Engineer: The target is a GIN domain-containing protein from Cyanophyceae, possibly just one domain of it. The site is a run of strands and loops near its N-terminus.

The target sequence is: MAKDGKMNPTIVVQVKSLESLNTDGVGNVEAQGIQGKRLAVAMDGVGEVTIAGSADVLDLSLSGVGSFKGEEFKTKQATVRNSGVGSAVVNVSDRLDATVSAVGSVEYIGSPQVRESVKGVGSIKKR

The starting minibinder is: EINLADYPVVVRMTLPKGSSVTLRGEDAIVDIFRPEDTDPVVVVIPGDDDDVVVPIYEPEEEN

A model of the two together, with the target as the first chain:
């Protein structure tokens, strides 16, 4: 616990394309400039992921404790599964399929067709 | 010459010990992880020579 240094350095990676982003453990991730057909994001652990750009399809899975901030990530279709304790914000124009299975929330920007399932304690609502 | 305009996706992260991030593009996979009590480790499984640009920001080492 107390043996690490005083800093947690920022790591920057640039890539030509991004189709999948997986996080594990504790940390924060910010990704921008994404443009593509589909993006899959899996968050397993504790932390915050913020993304910006666009894709036709977003597949988002949250199974830890954290937040997904996708206000600036424009999508046409999104599938969101929040099976942990946390929150997600997505920006969706055409179709949203969202499931909350434990204790959490999904908020969406836009006016998509929404299919929702709340099996635990939580909510799916328009921002 | 590397033209950063060809690398439009920029990912910034902080990774406490025991944490990892995997990025997958069409041809390349980038694993970034932090073992205990060490500097971050970046592993790139390359597709093309110019698929990824990895500038790593670390605390300064002097000597």
């Amino acid at each position: 616990m107390a043996k690490d240094g005083k800093m947690n350095p920022t790591i920057v990676v640039q890539v030509k394309s991004l189709e999948s982003l997986n996080t594990d453990g504790v940390g924060n991730v910010e990704a921008q400039g994404i443009q593509g057909k589909r993006l899959a994001v899996a968050m397993d652990g504790v932390g915050e992921v913020t993304i910006a750009g666009s894709a036709d399809v977003l597949d988002l899975s949250l199974s830890g404790v954290g937040s997904f901030k996708g206000e600036e990530f424009k999508t046409k279709q999104a599938t969101v599964r929040n099976s942990g304790v946390g929150s997600a914000v997505v920006n969706v124009s055409d179709r949203l399929d969202a499931t909350v299975s434990a204790v959490g929330s999904v908020e969406y920007i836009g006016s998509p067709q929404v299919r929702e399932s709340v099996k635990g304690v939580g909510s799916i609502k328009k921002r | 010459e590397i033209n950063l305009a060809d690398y439009p996706v920029v990912v910034r992260m902080t990774l406490p010990k025991g944490s990892s991030v995997t990025l997958r593009g069409e041809d390349a996979i980038v694993d970034i992880f932090r073992p205990e009590d060490t500097d971050p480790v970046v592993v790139v499984i390359p597709g093309d020579d110019d698929d990824v640009v990895v500038p790593i920001y670390e605390p300064e080492e002097e000597n």

Analyst: The binder pairs backbones with those strands and packs hydrophobic side chains against them. Every structure and effect on binding here comes from computation rather than experiment.

Engineer: With that binder as our reference, does T14Q damage binding?

Analyst: It doesn't; predicted binding is stable. Binder Gln14 keeps threonine's backbone hydrogen bond with target Asn28 and adds packing and a hydrogen bond to target Thr10. That brings no clear benefit, so the reference stays.

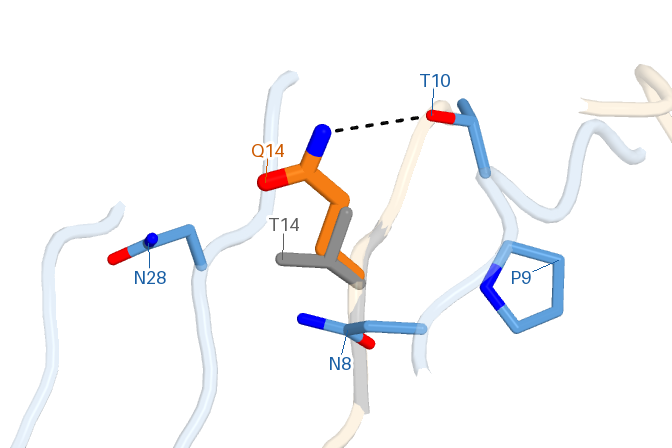
T14Q is shown near target Thr10 and Asn28, with the old side chain gray, the new one orange and target residues blue. The close-ups each come from a single predicted structure, whose polar contacts are dashed; the discussion ignores those that don't recur across predictions.

Engineer: Is P16E a neutral change?

Analyst: No, it's predicted to be beneficial, and this mutant becomes the reference. Binder Pro16, in a loop, only rests against target Val26, whereas Glu16 also forms a backbone hydrogen bond with it. Proline lacks a backbone NH, so supplying one plausibly explains the gain. Binder Arg34 also gains a bond to the backbone of target Met7.

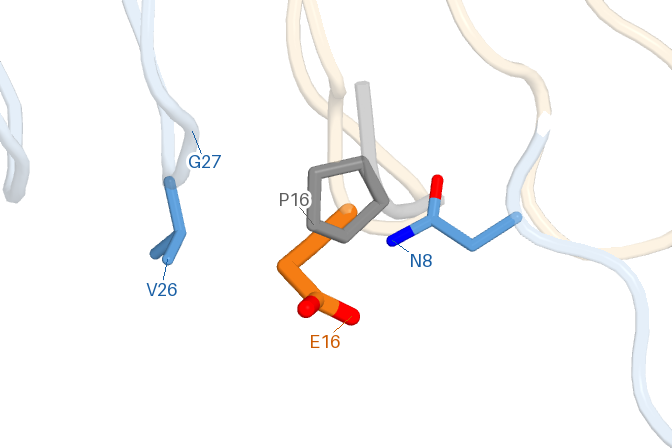
P16E is shown with target Asn8, Val26 and Gly27.

Engineer: What is the net effect of adding E36V to the reference?

Analyst: No net effect is predicted, so it isn't kept. Neither glutamate nor valine at this loop position makes lasting contact with the target.

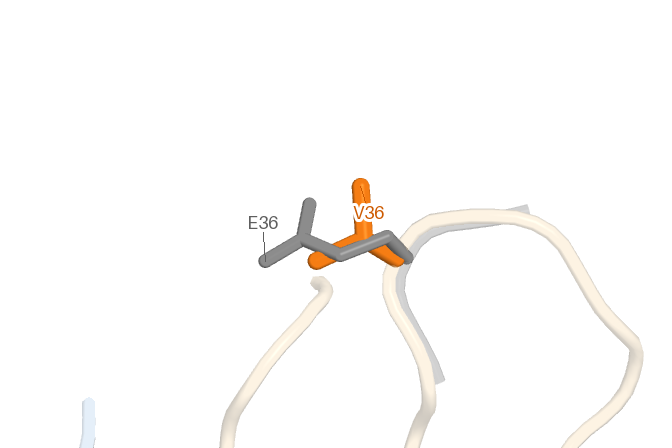
E36V is shown with no target residue close enough to draw.

Engineer: Is R12H likely to harm binding?

Analyst: No, it's predicted to be neutral. Both side chains lie against target Val12, and the backbone pairs with target Glu30 either way. Histidine also touches target Thr10, to no evident advantage, so the binder keeps Arg12.

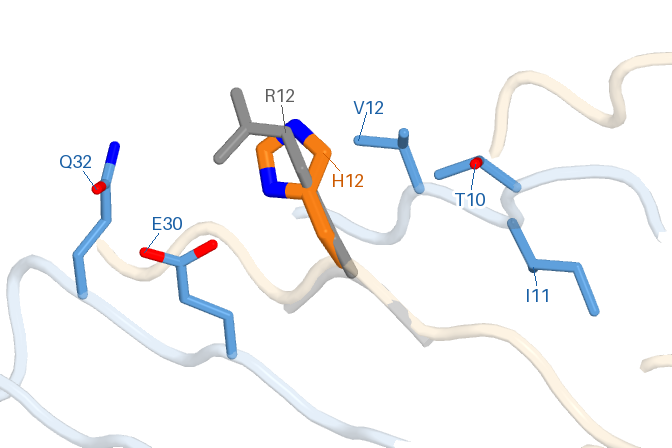
R12H is shown with target Thr10, Val12 and Glu30.

Engineer: Assess whether V9I+A28V+T38D damages binding.

Analyst: It doesn't; modelled binding holds steady, and the reference stands. In the binder's first strand, Ile9 meets target Val15, Ser17, Leu18 and Ile34, just as valine does. Loop positions 28 and 38 have no persistent target contact before or after, while binder Val41 replaces Pro40 against target Ile11.

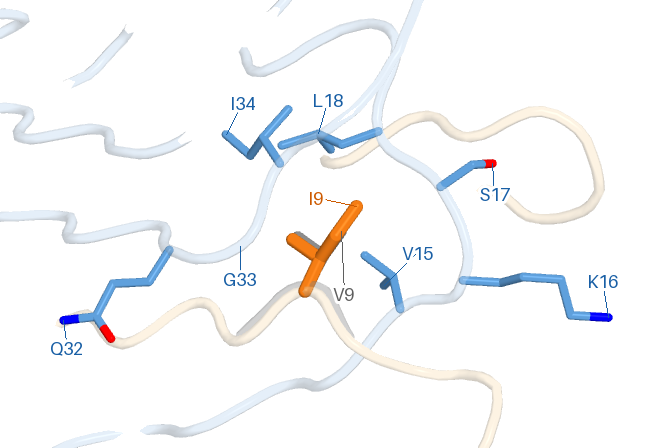
V9I is shown with target Val15, Ser17, Leu18 and Ile34.

Engineer: Is R34L neutral as far as binding goes?

Analyst: Yes, neutral in the prediction, and it isn't carried forward. Binder Arg34 hydrogen-bonds to target Met7 and Asn8, whereas leucine only grazes target Pro9. Those bonds may be dispensable, or offset by new backbone pairing between binder Val53 and target Gln14.

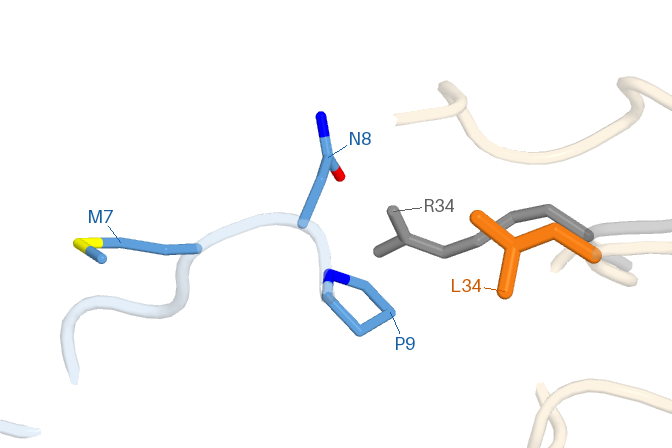
R34L is shown with target Met7, Asn8 and Pro9.

Engineer: What is the net effect of E16N+L23R+R24E?

Analyst: A large predicted loss in binding, so the reference stays. The mutant can't be placed reliably, leaving its contacts unknown. In the reference, binder Glu16 pairs with target Val26, binder Arg24 with target Glu19 and Ser20, and binder Leu23 nestles against target Val13, Leu18 and Leu21. Putting arginine's charge into that hydrophobic patch is a plausible cause, but no mutation is isolated.

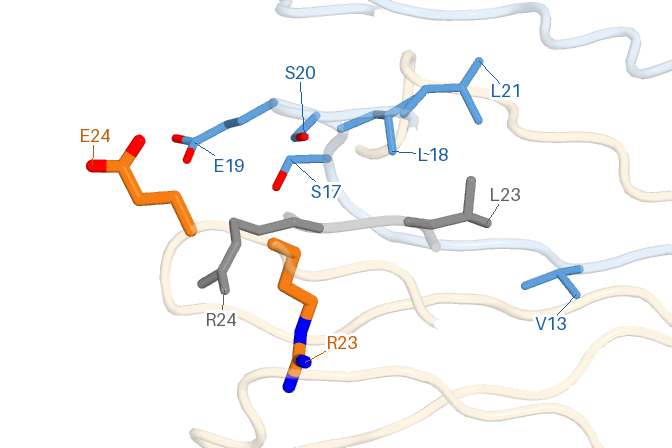
L23R+R24E is laid onto the earlier design's pose, near target Val13, Leu18, Glu19, Ser20 and Leu21.

Engineer: Is E16Q+D50W+D51W likely to be harmful?

Analyst: No, it's expected to be neutral, and it isn't adopted. Binder Gln16 retains the backbone bond with target Val26, suggesting that glutamate's charge is unnecessary. Binder Trp50 loses aspartate's backbone bond to target Lys16, while position 51 goes from brushing that lysine to packing against target Val15.

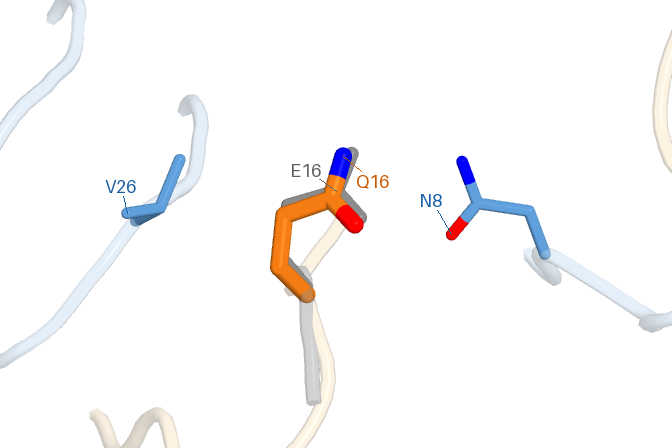
E16Q is shown with target Asn8 and Val26.

Engineer: Does V9I+S20R+P55R damage binding?

Analyst: It doesn't; predicted binding improves, making this the reference. Binder Ile9 keeps valine's contacts, and Arg20 keeps serine's backbone pairing with target Asp24. Where binder Pro55 only skims target Val12, Arg55 pairs with its backbone and hydrogen-bonds to target Gln14. Nearby, binder Val53 now pairs with target Gln14, and binder Val52 meets target Val15. Removing proline may let this strand pair more fully, though the mutations aren't tested separately.

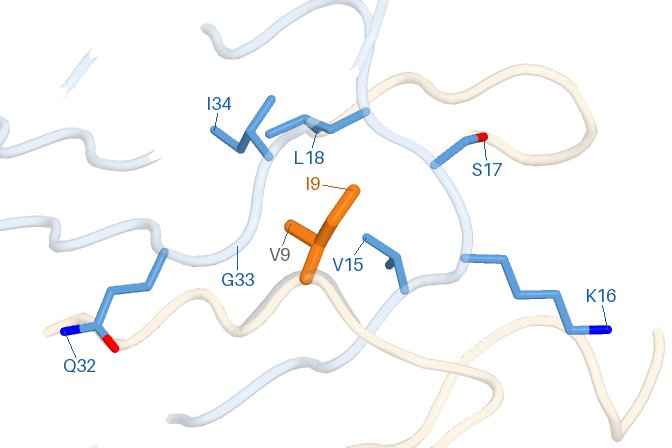
V9I is shown among target Val15, Ser17, Leu18 and Ile34.

Engineer: Is D27I a neutral change?

Analyst: No, it's predicted to be strongly detrimental, and it's dropped. Binder Asp27, in a loop, hardly reaches target Ser17. Isoleucine packs against target Val13 and Val15, and neighbouring binder Glu26 pairs with target Lys16 and Ser17. However, binder Ile9, Val10 and Ile32 lose contact with target Leu18, Gln14 and Ile11, respectively. The loop seems to rearrange at the expense of existing packing.

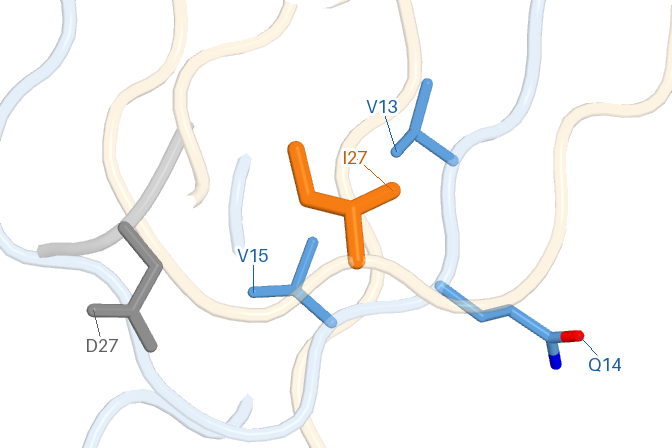
D27I is shown with target Val13, Gln14 and Val15, the old binder laid onto the new pose.

Engineer: What is the net effect of altering the reference with S19E+E26R+D50M?

Analyst: A large loss in computed binding, so none is kept. Binder Glu19 retains serine's contacts with target Gly25 and Val26 and adds to them. Binder Arg26 removes a like-charge pairing with target Glu19 but stops packing against target Ser17, and binder Met50 loses the backbone bond to target Lys16. These mixed changes don't explain so large a loss.

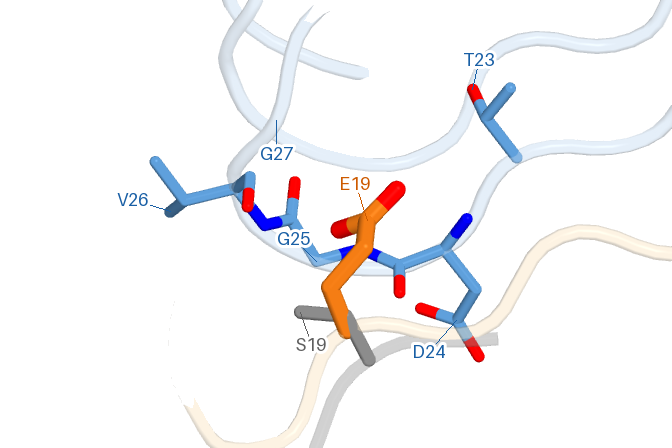
S19E is shown with target Asp24, Gly25 and Val26.

Engineer: Is I9R likely to harm binding?

Analyst: Yes, it's predicted to be harmful, so binder Ile9 stays. Arginine gains hydrogen bonds to the backbones of target Lys16 and Gln35 but gives up target Leu18, while binder Val11 loses target Ala31. Polar bonds apparently don't make up for hydrophobic packing here.

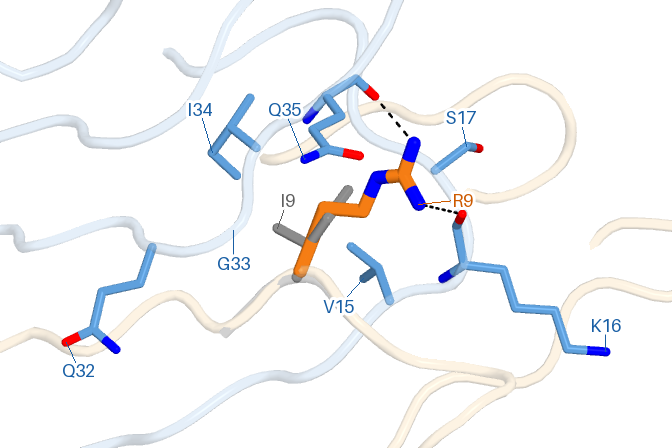
I9R is shown with target Val15, Lys16, Ile34 and Gln35.

Engineer: Assess whether Y57E damages binding.

Analyst: It doesn't; predicted binding is stable, and the reference is unchanged. Like tyrosine, binder Glu57 pairs with the backbone of target Thr10 and lies against target Val12, so the ring seems unnecessary. Binder Arg55 loses its bond to target Gln14 without evident cost.

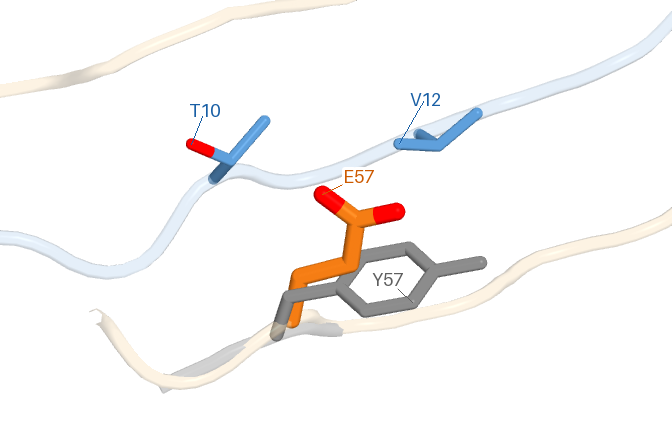
Y57E is shown with target Thr10 and Val12.

Engineer: Is D27N neutral for binding?

Analyst: No, it's computed to be detrimental, so binder Asp27 remains. Either residue only grazes target Ser17. Elsewhere, binder Ile32 and Arg34 lose packing with target Val13 and Asn8, respectively, although binder Asp50 gains a salt bridge to target Lys16. Since both replacements fare worse, aspartate may help shape its own loop.

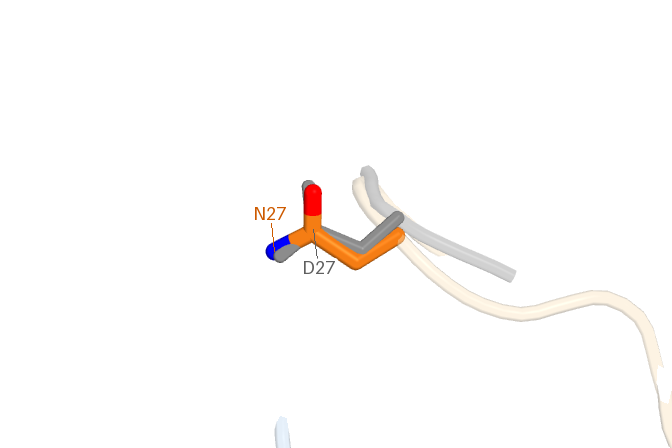
D27N is shown with no target residue near enough to draw.

Engineer: What is the net effect of E60D?

Analyst: None is predicted, so it isn't retained. Binder Glu60, near the C-terminus, has no stable target contact, and aspartate merely brushes target Lys3.

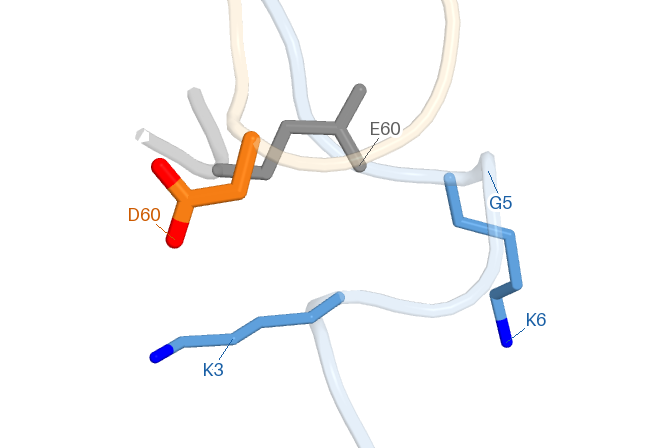
E60D is shown with target Lys3, Gly5 and Lys6.

Engineer: Is T38D alone likely to be harmful?

Analyst: No, it's predicted to be beneficial, and the mutant becomes the reference. Neither residue contacts the target steadily, so the effect looks indirect. Binder Val41 replaces Pro40 against target Ile11, binder Asp51 settles against target Lys16, and binder Arg55 loses its bond to target Gln14. Because V9I+A28V+T38D is neutral on an earlier reference, the benefit may depend on the surrounding sequence.

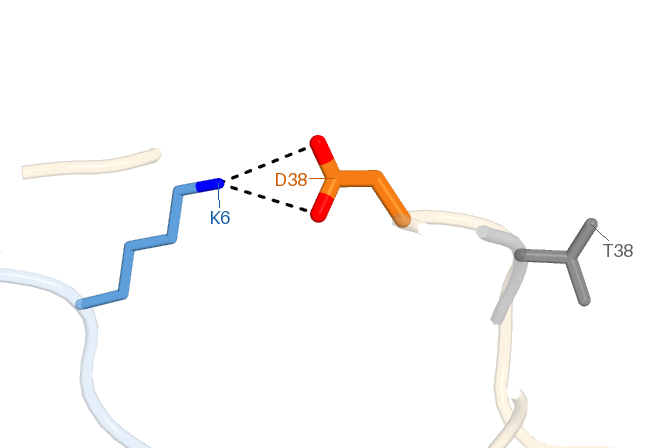
T38D is shown with target Lys6, the old binder laid onto the new pose.

Engineer: Which design is best overall?

Analyst: That mutant, carrying V9I+P16E+S20R+T38D+P55R, is predicted to bind far better than the start.

Its sequence is: EINLADYPIVVRMTLEKGSRVTLRGEDAIVDIFRPEDDDPVVVVIPGDDDDVVVRIYEPEEEN

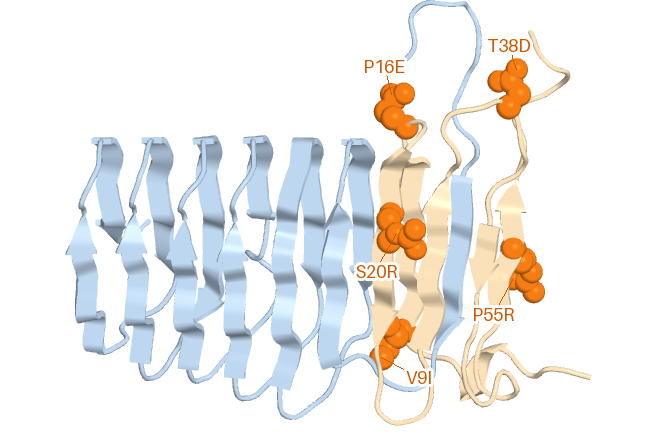
The final complex shows the target in pale blue and the binder in pale orange, with side chains that differ from the start as orange spheres.

Engineer: What does this target want from a binder?

Analyst: The predictions favor backbone pairing along its strands, through binder positions 9–14, 20–24 and 53–57. They appear to prefer residues with a backbone NH over proline at binder positions 16 and 55, opposite target Val26 and Val12, although only position 16 is tested alone.

They also favor hydrophobic side chains alongside that pairing: binder Ile9 against target Val15, Leu18 and Ile34, and probably binder Leu23 against target Val13, Leu18 and Leu21. Binder Met13 and Ile32 cover target Ile11, though neither is varied. Binder positions 12, 14, 34 and 57 tolerate the substitutions tried.

In the binder's loops, the predictions favor aspartate at 27 and, in the final context, at 38. They argue against placing charge in the hydrophobic patch or gaining new contacts at the cost of established packing.